Nanobody binding to a sigma-54 modulation protein

The target is a sigma-54 modulation protein from Flavobacteriaceae, and the sequence used here may be just one domain of it.

Target sequence: MIIEKNMKTNIQFVQMPTSETMKIYVQERLDKLFKKYDWIIRADVFFKKENDPKGKGKICDVELSLPGPKIYATSNAEKFEMAFKETLNDLEKQLKKRKQEMKPYI

The binder is a nanobody of 122 residues, starting from this sequence: EVQVVESGGGLVQPGGSLRLSCAASGFAAGEYIFRMGWYRQAPGNQHERVAIIIRNGRANYPDSVKGRFTISRDNAKNTGYLQMNSLKSEDTAVYYCATDVITPERKLLEYWGQGTQVTVSS

Here is the predicted structure of the unmutated complex.
Amino acid sequence: MIIEKNMKTNIQFVQMPTSETMKIYVQERLDKLFKKYDWIIRADVFFKKENDPKGKGKICDVELSLPGPKIYATSNAEKFEMAFKETLNDLEKQLKKRKQEMKPYI
Amino acid sequence: EVQVVESGGGLVQPGGSLRLSCAASGFAAGEYIFRMGWYRQAPGNQHERVAIIIRNGRANYPDSVKGRFTISRDNAKNTGYLQMNSLKSEDTAVYYCATDVITPERKLLEYWGQGTQVTVSS
Repeated sequence: MIIEKNMKTNIQFVQMPTSETMKIYVQERLDKLFKKYDWIIRADVFFKKENDPKGKGKICDVELSLPGPKIYATSNAEKFEMAFKETLNDLEKQLKKRKQEMKPYI
Repeated sequence: EVQVVESGGGLVQPGGSLRLSCAASGFAAGEYIFRMGWYRQAPGNQHERVAIIIRNGRANYPDSVKGRFTISRDNAKNTGYLQMNSLKSEDTAVYYCATDVITPERKLLEYWGQGTQVTVSS
């Protein structure tokens, strides 16, 4: 029942309480990404906070395991949802580039 | 257990340069550094992030140091560097290196050095 065993996704809230709402949101967005890039092996998502005088400090770090070199992105925003969206956008730019490198037949 | 040691701090005149080093060691099998960051704290102030770099070389800086500071890392040596140019008196602080390490259990753990003093003074 509590076995949320998604072999492709790992979500950690670093030194802060977990959020089931954020986990669901992240998983839904990652599932869409996995459908679009079905060669992604796994995703490791880390949420952390740090003090920031400009009101940011909500950090989302993501590592994607791929066939070949891993890709990485990080964002620092005012809200964790914003940080995750920014990080995901960065990763998709990198995925598009990797996909172009994998199209030698064209 | 991962240990982080900073070096390269010192006294320098305004307009001068310093290069800080951050050496990390003591990794268990399968551990690696995801992020290295430099933070600074002057007396009476909170920690301020001055640079971060993730494993693929992407770096971020706050406006206060952008264009003057450059972070880099050598993944093979588990070492990072902060090149600080055009130093100002307001850059005087203790500079700390912090590393975020990914474990084989897919956990992210944070390790801090003890800090190195940078003083910018005539």

Numbering runs sequentially along each chain and follows no antibody scheme. All structures and binding outcomes here are computational estimates, and none has been measured.

The site lies mostly on the target's beta strands, where Phe46, Tyr72 and the loop residue Val14 offer nonpolar surface among charged residues such as Asp44, Lys48, Asp61 and Glu63. The nanobody meets it with its three binding loops, CDR1 to CDR3, and part of its framework. Each design is made from the best one so far, called the template.

It seems that L108M, placed in CDR3 of the starting design, is favorable to predicted binding. Both leucine and methionine make a backbone hydrogen bond to target Gln12 and rest against target Val14 and Phe46, so the contacts alone do not explain the gain. Perhaps the flexible, unbranched methionine fits this surface more easily. This design becomes the template.

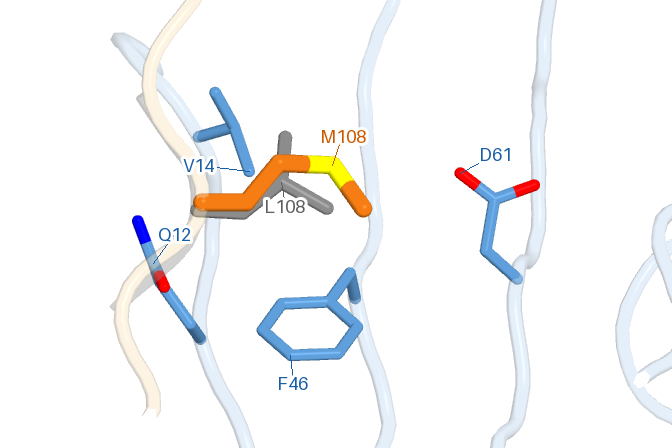
L108M near target Gln12, Val14, Phe46 and Asp61, with the old side chain in gray, the new one in orange and target residues in blue. Dashes in these pictures mark polar contacts in a single prediction; the text follows the consensus of the predictions, so the two can differ.

Together, I54W and R55Y in CDR2 and R106E in CDR3 are predicted to strongly disfavor binding. In the template, binder Ile54 lies against target Tyr72, Ala73 and Thr74, Arg55 touches target Tyr72, and Arg106 forms a salt bridge with target Asp44. The new design cannot be placed reliably on the target. Tryptophan may crowd the strand and glutamate may repel Asp44, but no single change can be blamed.

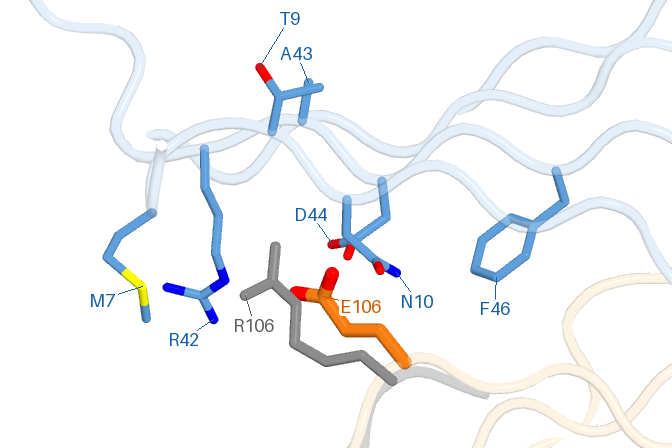
R106E laid onto the template's pose, near target Asn10, Arg42 and Asp44.

Owing to F34K, I54T and R106Y, one in each binding loop, the modelled complex weakens greatly. Again no dependable binding arrangement emerges. The changes remove the ring that covers target Asp61 and Tyr72, make binder position 54 smaller and more polar, and take away the charge that pairs with target Asp44. Any of these could contribute.

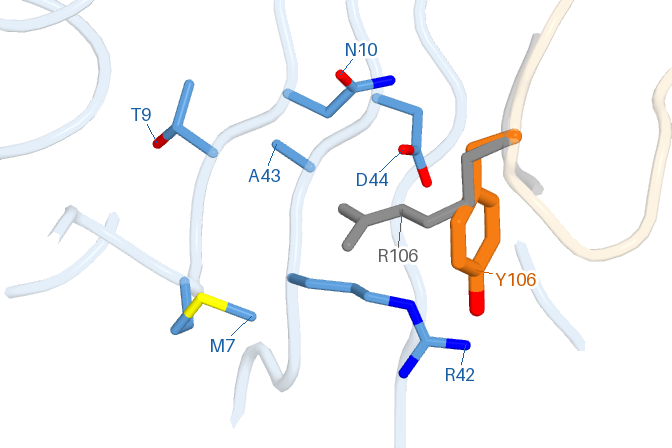
R106Y laid onto the template's pose, near target Asn10, Arg42 and Asp44.

Following R55A and N56D in CDR2 and K107Q in CDR3, predicted affinity increases relative to the template. Binder Ala55 and Asp56 both stay against target Tyr72. Position 56 loses its hydrogen bond to the Tyr72 backbone, while binder Arg58 gains one. Gln107, like the lysine before it, only grazes target Gln12 and Phe46. All three changes make the binder less positive, which may matter, but their effects cannot be separated. All three enter the template.

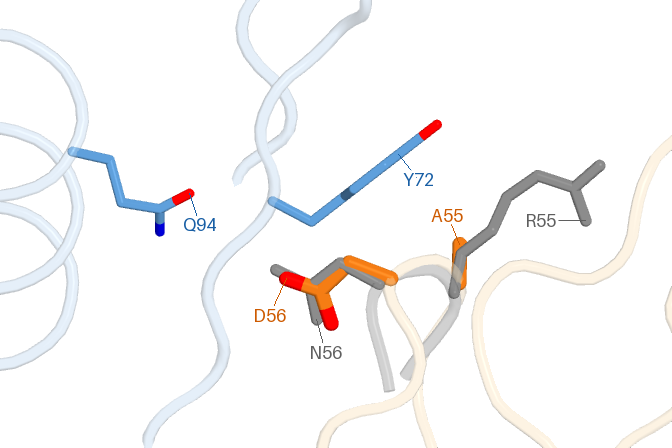
R55A and N56D beside target Tyr72 and Gln94.

The reversal M108L, placed in this template, appears unfavorable to predicted binding. Binder Met108 now reaches target Asp61 as well as Val14 and Phe46. Leucine keeps the two nonpolar contacts and the backbone bond to target Gln12 but misses Asp61, which suggests that methionine's length is useful. Met108 stays.

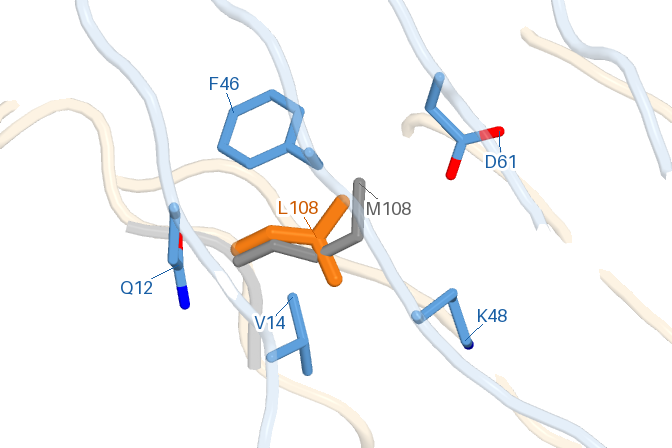
M108L among target Gln12, Val14, Phe46 and Asp61.

M108F, at the same CDR3 position, is predicted to strongly disfavor binding. Phenylalanine retains the backbone bond and the contact with target Phe46, but loses target Val14 and Asp61. Being hydrophobic is evidently not enough, and a rigid ring probably cannot follow the surface as a flexible chain does.

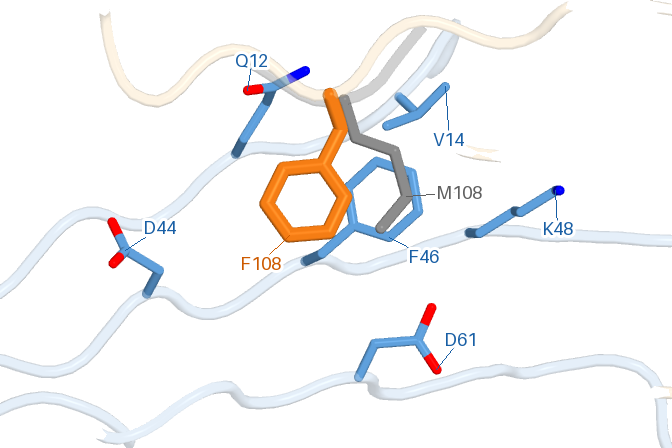
M108F among target Gln12, Val14, Phe46 and Asp61.

With R35Y in CDR1, the computed complex weakens greatly. In the template, binder Arg35 forms a salt bridge with target Asp61 and a hydrogen bond to target Thr74, although it lies near the like charge of target Lys48. The tyrosine design has no trustworthy placement. Losing the salt bridge plausibly costs much more than relieving the repulsion returns.

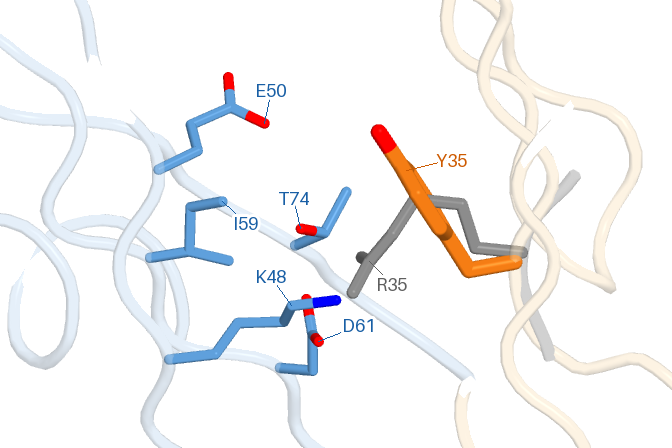
R35Y laid onto the template's pose, near target Lys48, Asp61 and Thr74.

Predicted affinity decreases after A55L in CDR2. Leucine touches target Tyr72 as alanine does, but its binder neighbors Ile54 and Asp56 both lose contact with that residue. One reading is that the branched side chain disturbs how the loop sits. The template keeps Ala55.

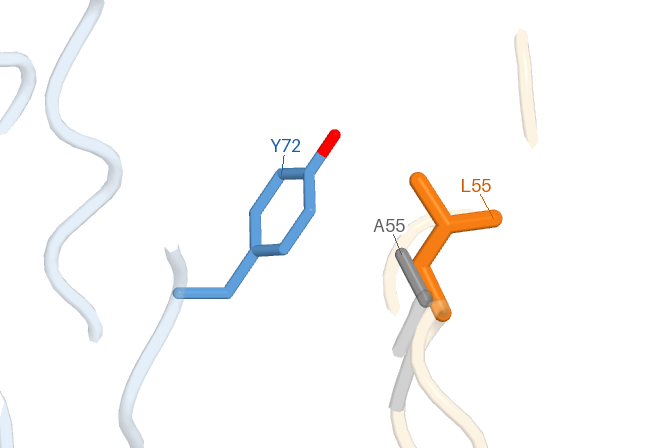
A55L beside target Tyr72.

It seems that Y32H, placed in CDR1 of the template, is favorable to modelled binding. Tyrosine lies against target Glu63 and hydrogen-bonds to both it and target Lys70, whereas histidine keeps only the bond to Glu63. Elsewhere, binder Asp63 gains a salt bridge with target Lys54, and binder Arg106 settles against target Asp44. The smaller ring may let the whole nanobody seat better, even with less contact of its own. His32 joins the template.

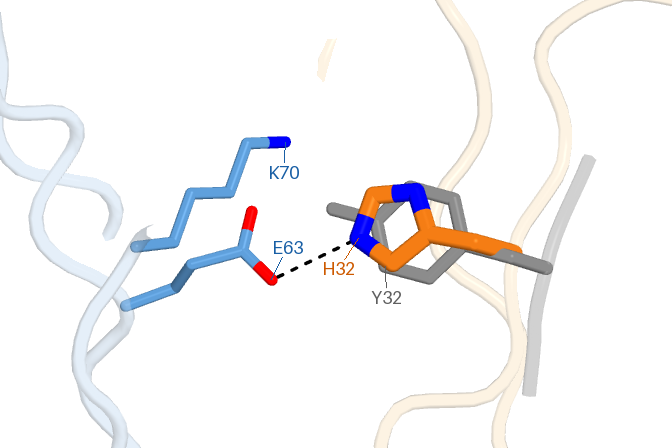
Y32H beside target Glu63 and Lys70.

M108N in CDR3 is expected to strongly disfavor binding. Methionine spans target Val14, Phe46 and Asp61, while the asparagine design finds no reliable position on the target. A short, polar amide is probably a poor partner for the valine and phenylalanine, since burying it costs hydrogen bonds to water.

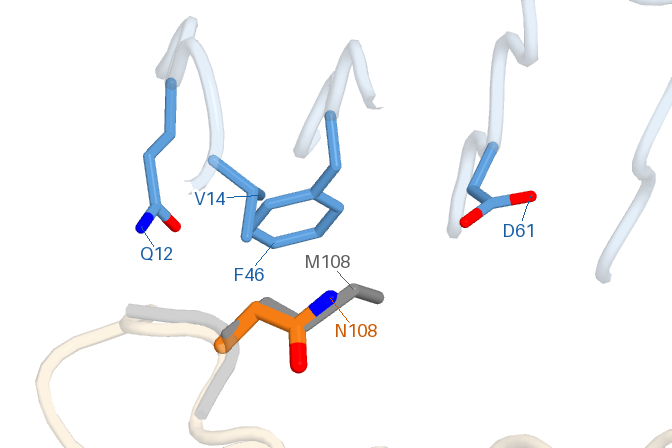
M108N laid onto the template's pose, near target Gln12, Val14, Phe46 and Asp61.

With R106N in CDR3, the predicted complex holds about as well as before. Arginine forms a salt bridge with target Asp44, hydrogen-bonds to the backbone of target Met7 and Ala43, and lies against target Asn10 and Arg42. Asparagine keeps only the bond from its own backbone to Asn10 and the packing against Asp44. The losses may be offset by removing a positive charge from beside Arg42. The template retains Arg106.

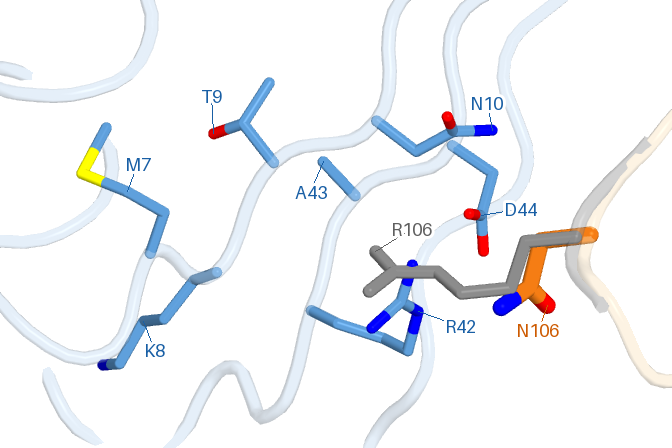
R106N near target Met7, Asn10, Arg42, Ala43 and Asp44.

Following R106T, computed affinity decreases relative to the template. Threonine also gives up the salt bridge, keeps the same contacts as asparagine, and even adds a hydrogen bond to target Asn10, so local contacts do not explain the difference. Its branching near the backbone may suit the loop less well. The salt bridge from binder Asp63 to target Lys54 also disappears.

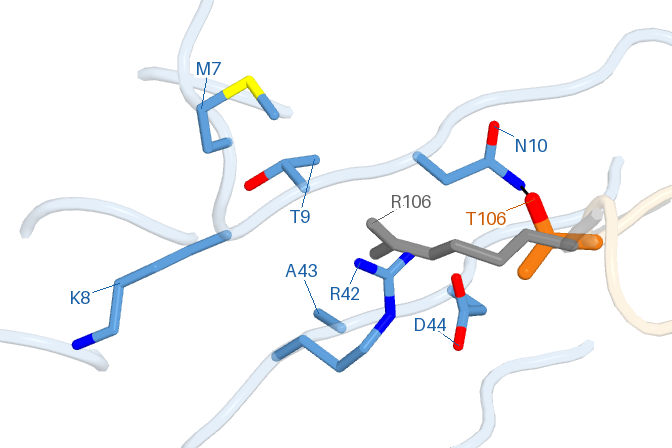
R106T near target Met7, Asn10, Arg42, Ala43 and Asp44.

A29S, placed in CDR1, seems inconsequential for predicted binding. Neither alanine nor serine makes lasting contact with the target. The bridge from binder Asp63 to target Lys54 is lost here too, at no clear cost, so it is unlikely to decide an outcome alone. The template keeps Ala29.

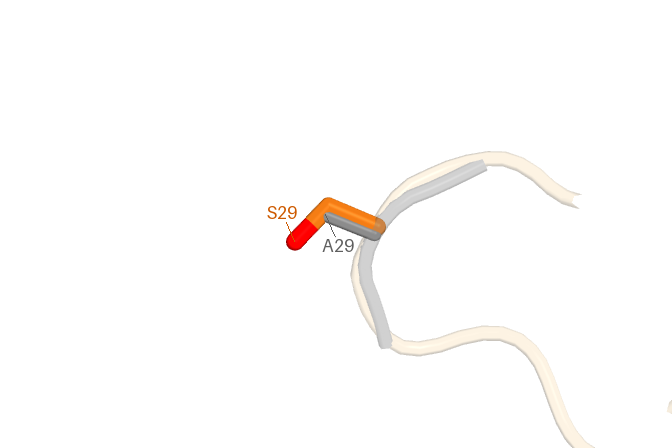
A29S, with no target residue close enough to be drawn.

In combination, A29F and H32Y in CDR1 and M108L in CDR3 strongly disfavor modelled binding. Binder Phe29 makes no steady contact, Tyr32 recovers its bond to target Lys70 and its packing against target Glu63, and Leu108 falls short of target Asp61. Two of these changes undo earlier gains, which probably accounts for much of the drop, while the role of Phe29 is unknown.

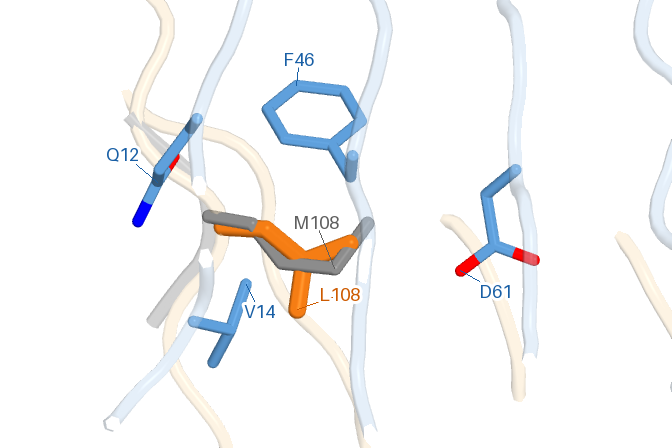
M108L in the combined design, near target Gln12, Val14, Phe46 and Asp61.

Owing to F34H in CDR1, the predicted complex weakens greatly. Phenylalanine rests on target Asp61 and Tyr72. Histidine keeps Asp61 and gains packing and a hydrogen bond with target Glu63, but leaves Tyr72. Binder Met108 also loses Asp61, and binder Asp100 comes near that like charge. The new hydrogen bond apparently cannot repay the disturbed packing.

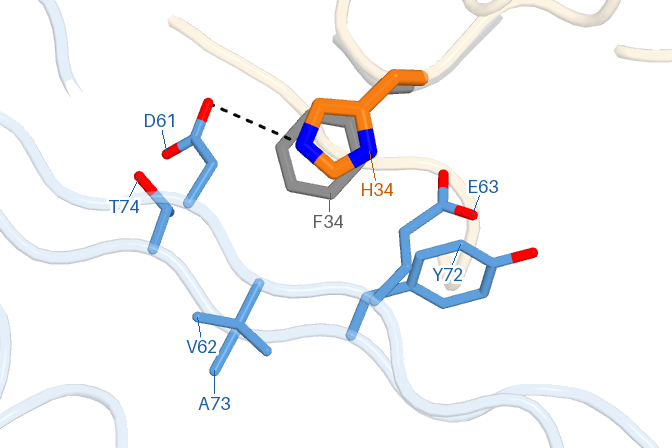
F34H near target Asp61, Glu63 and Tyr72.

After A55L, now made in the template carrying His32, predicted affinity decreases sharply. Leucine again touches target Tyr72 as alanine does, and only the bridge from binder Asp63 to target Lys54 is lost. The contacts do not explain so large a drop, but its direction agrees with the earlier leucine design.

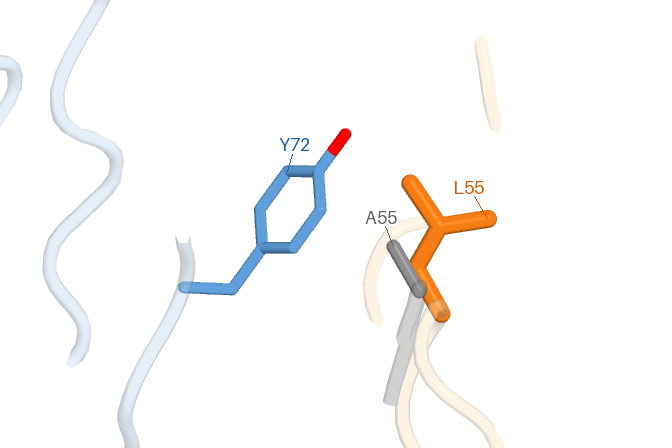
A55L in the His32 template, beside target Tyr72.

The best design overall carries Y32H, R55A, N56D, K107Q and L108M. It is predicted to bind far better than the starting nanobody, and its interface is modelled with confidence.

Final sequence: EVQVVESGGGLVQPGGSLRLSCAASGFAAGEHIFRMGWYRQAPGNQHERVAIIIADGRANYPDSVKGRFTISRDNAKNTGYLQMNSLKSEDTAVYYCATDVITPERQMLEYWGQGTQVTVSS

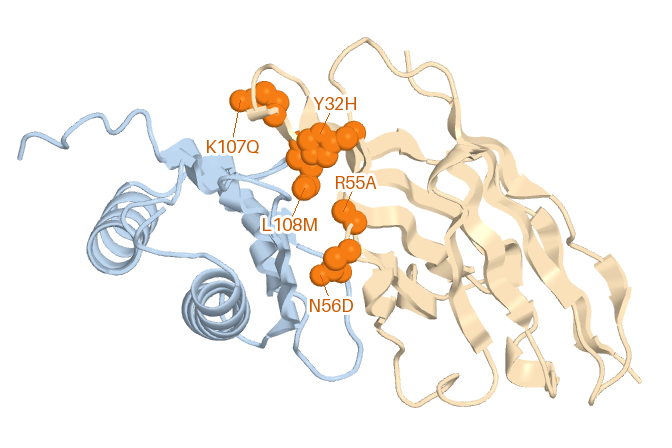
The whole final complex, with the target in pale blue, the binder in pale orange and the side chains that differ from the start as orange spheres.

Against this target, the predictions favor a binder that covers two nonpolar patches and pairs with the charges around them. At target Val14 and Phe46, they favor a long, flexible, nonpolar side chain at binder position 108, with methionine ahead of leucine and far ahead of phenylalanine or asparagine. At target Tyr72, they favor the nonpolar ring of binder Phe34, accompanied by Ile54, Ala55 and Asp56, although the evidence for Ile54 and Asp56 comes only from combined changes.

Among the polar contacts, the predictions favor a positive Arg35 facing target Asp61, and histidine over tyrosine at binder position 32, facing target Glu63. Binder position 106 accepts arginine or asparagine, and position 29, away from the interface, accepts alanine or serine. They argue against leucine at 55, threonine at 106, tyrosine at 35 and histidine at 34, and against assuming that a bulkier side chain or an extra hydrogen bond will improve the fit.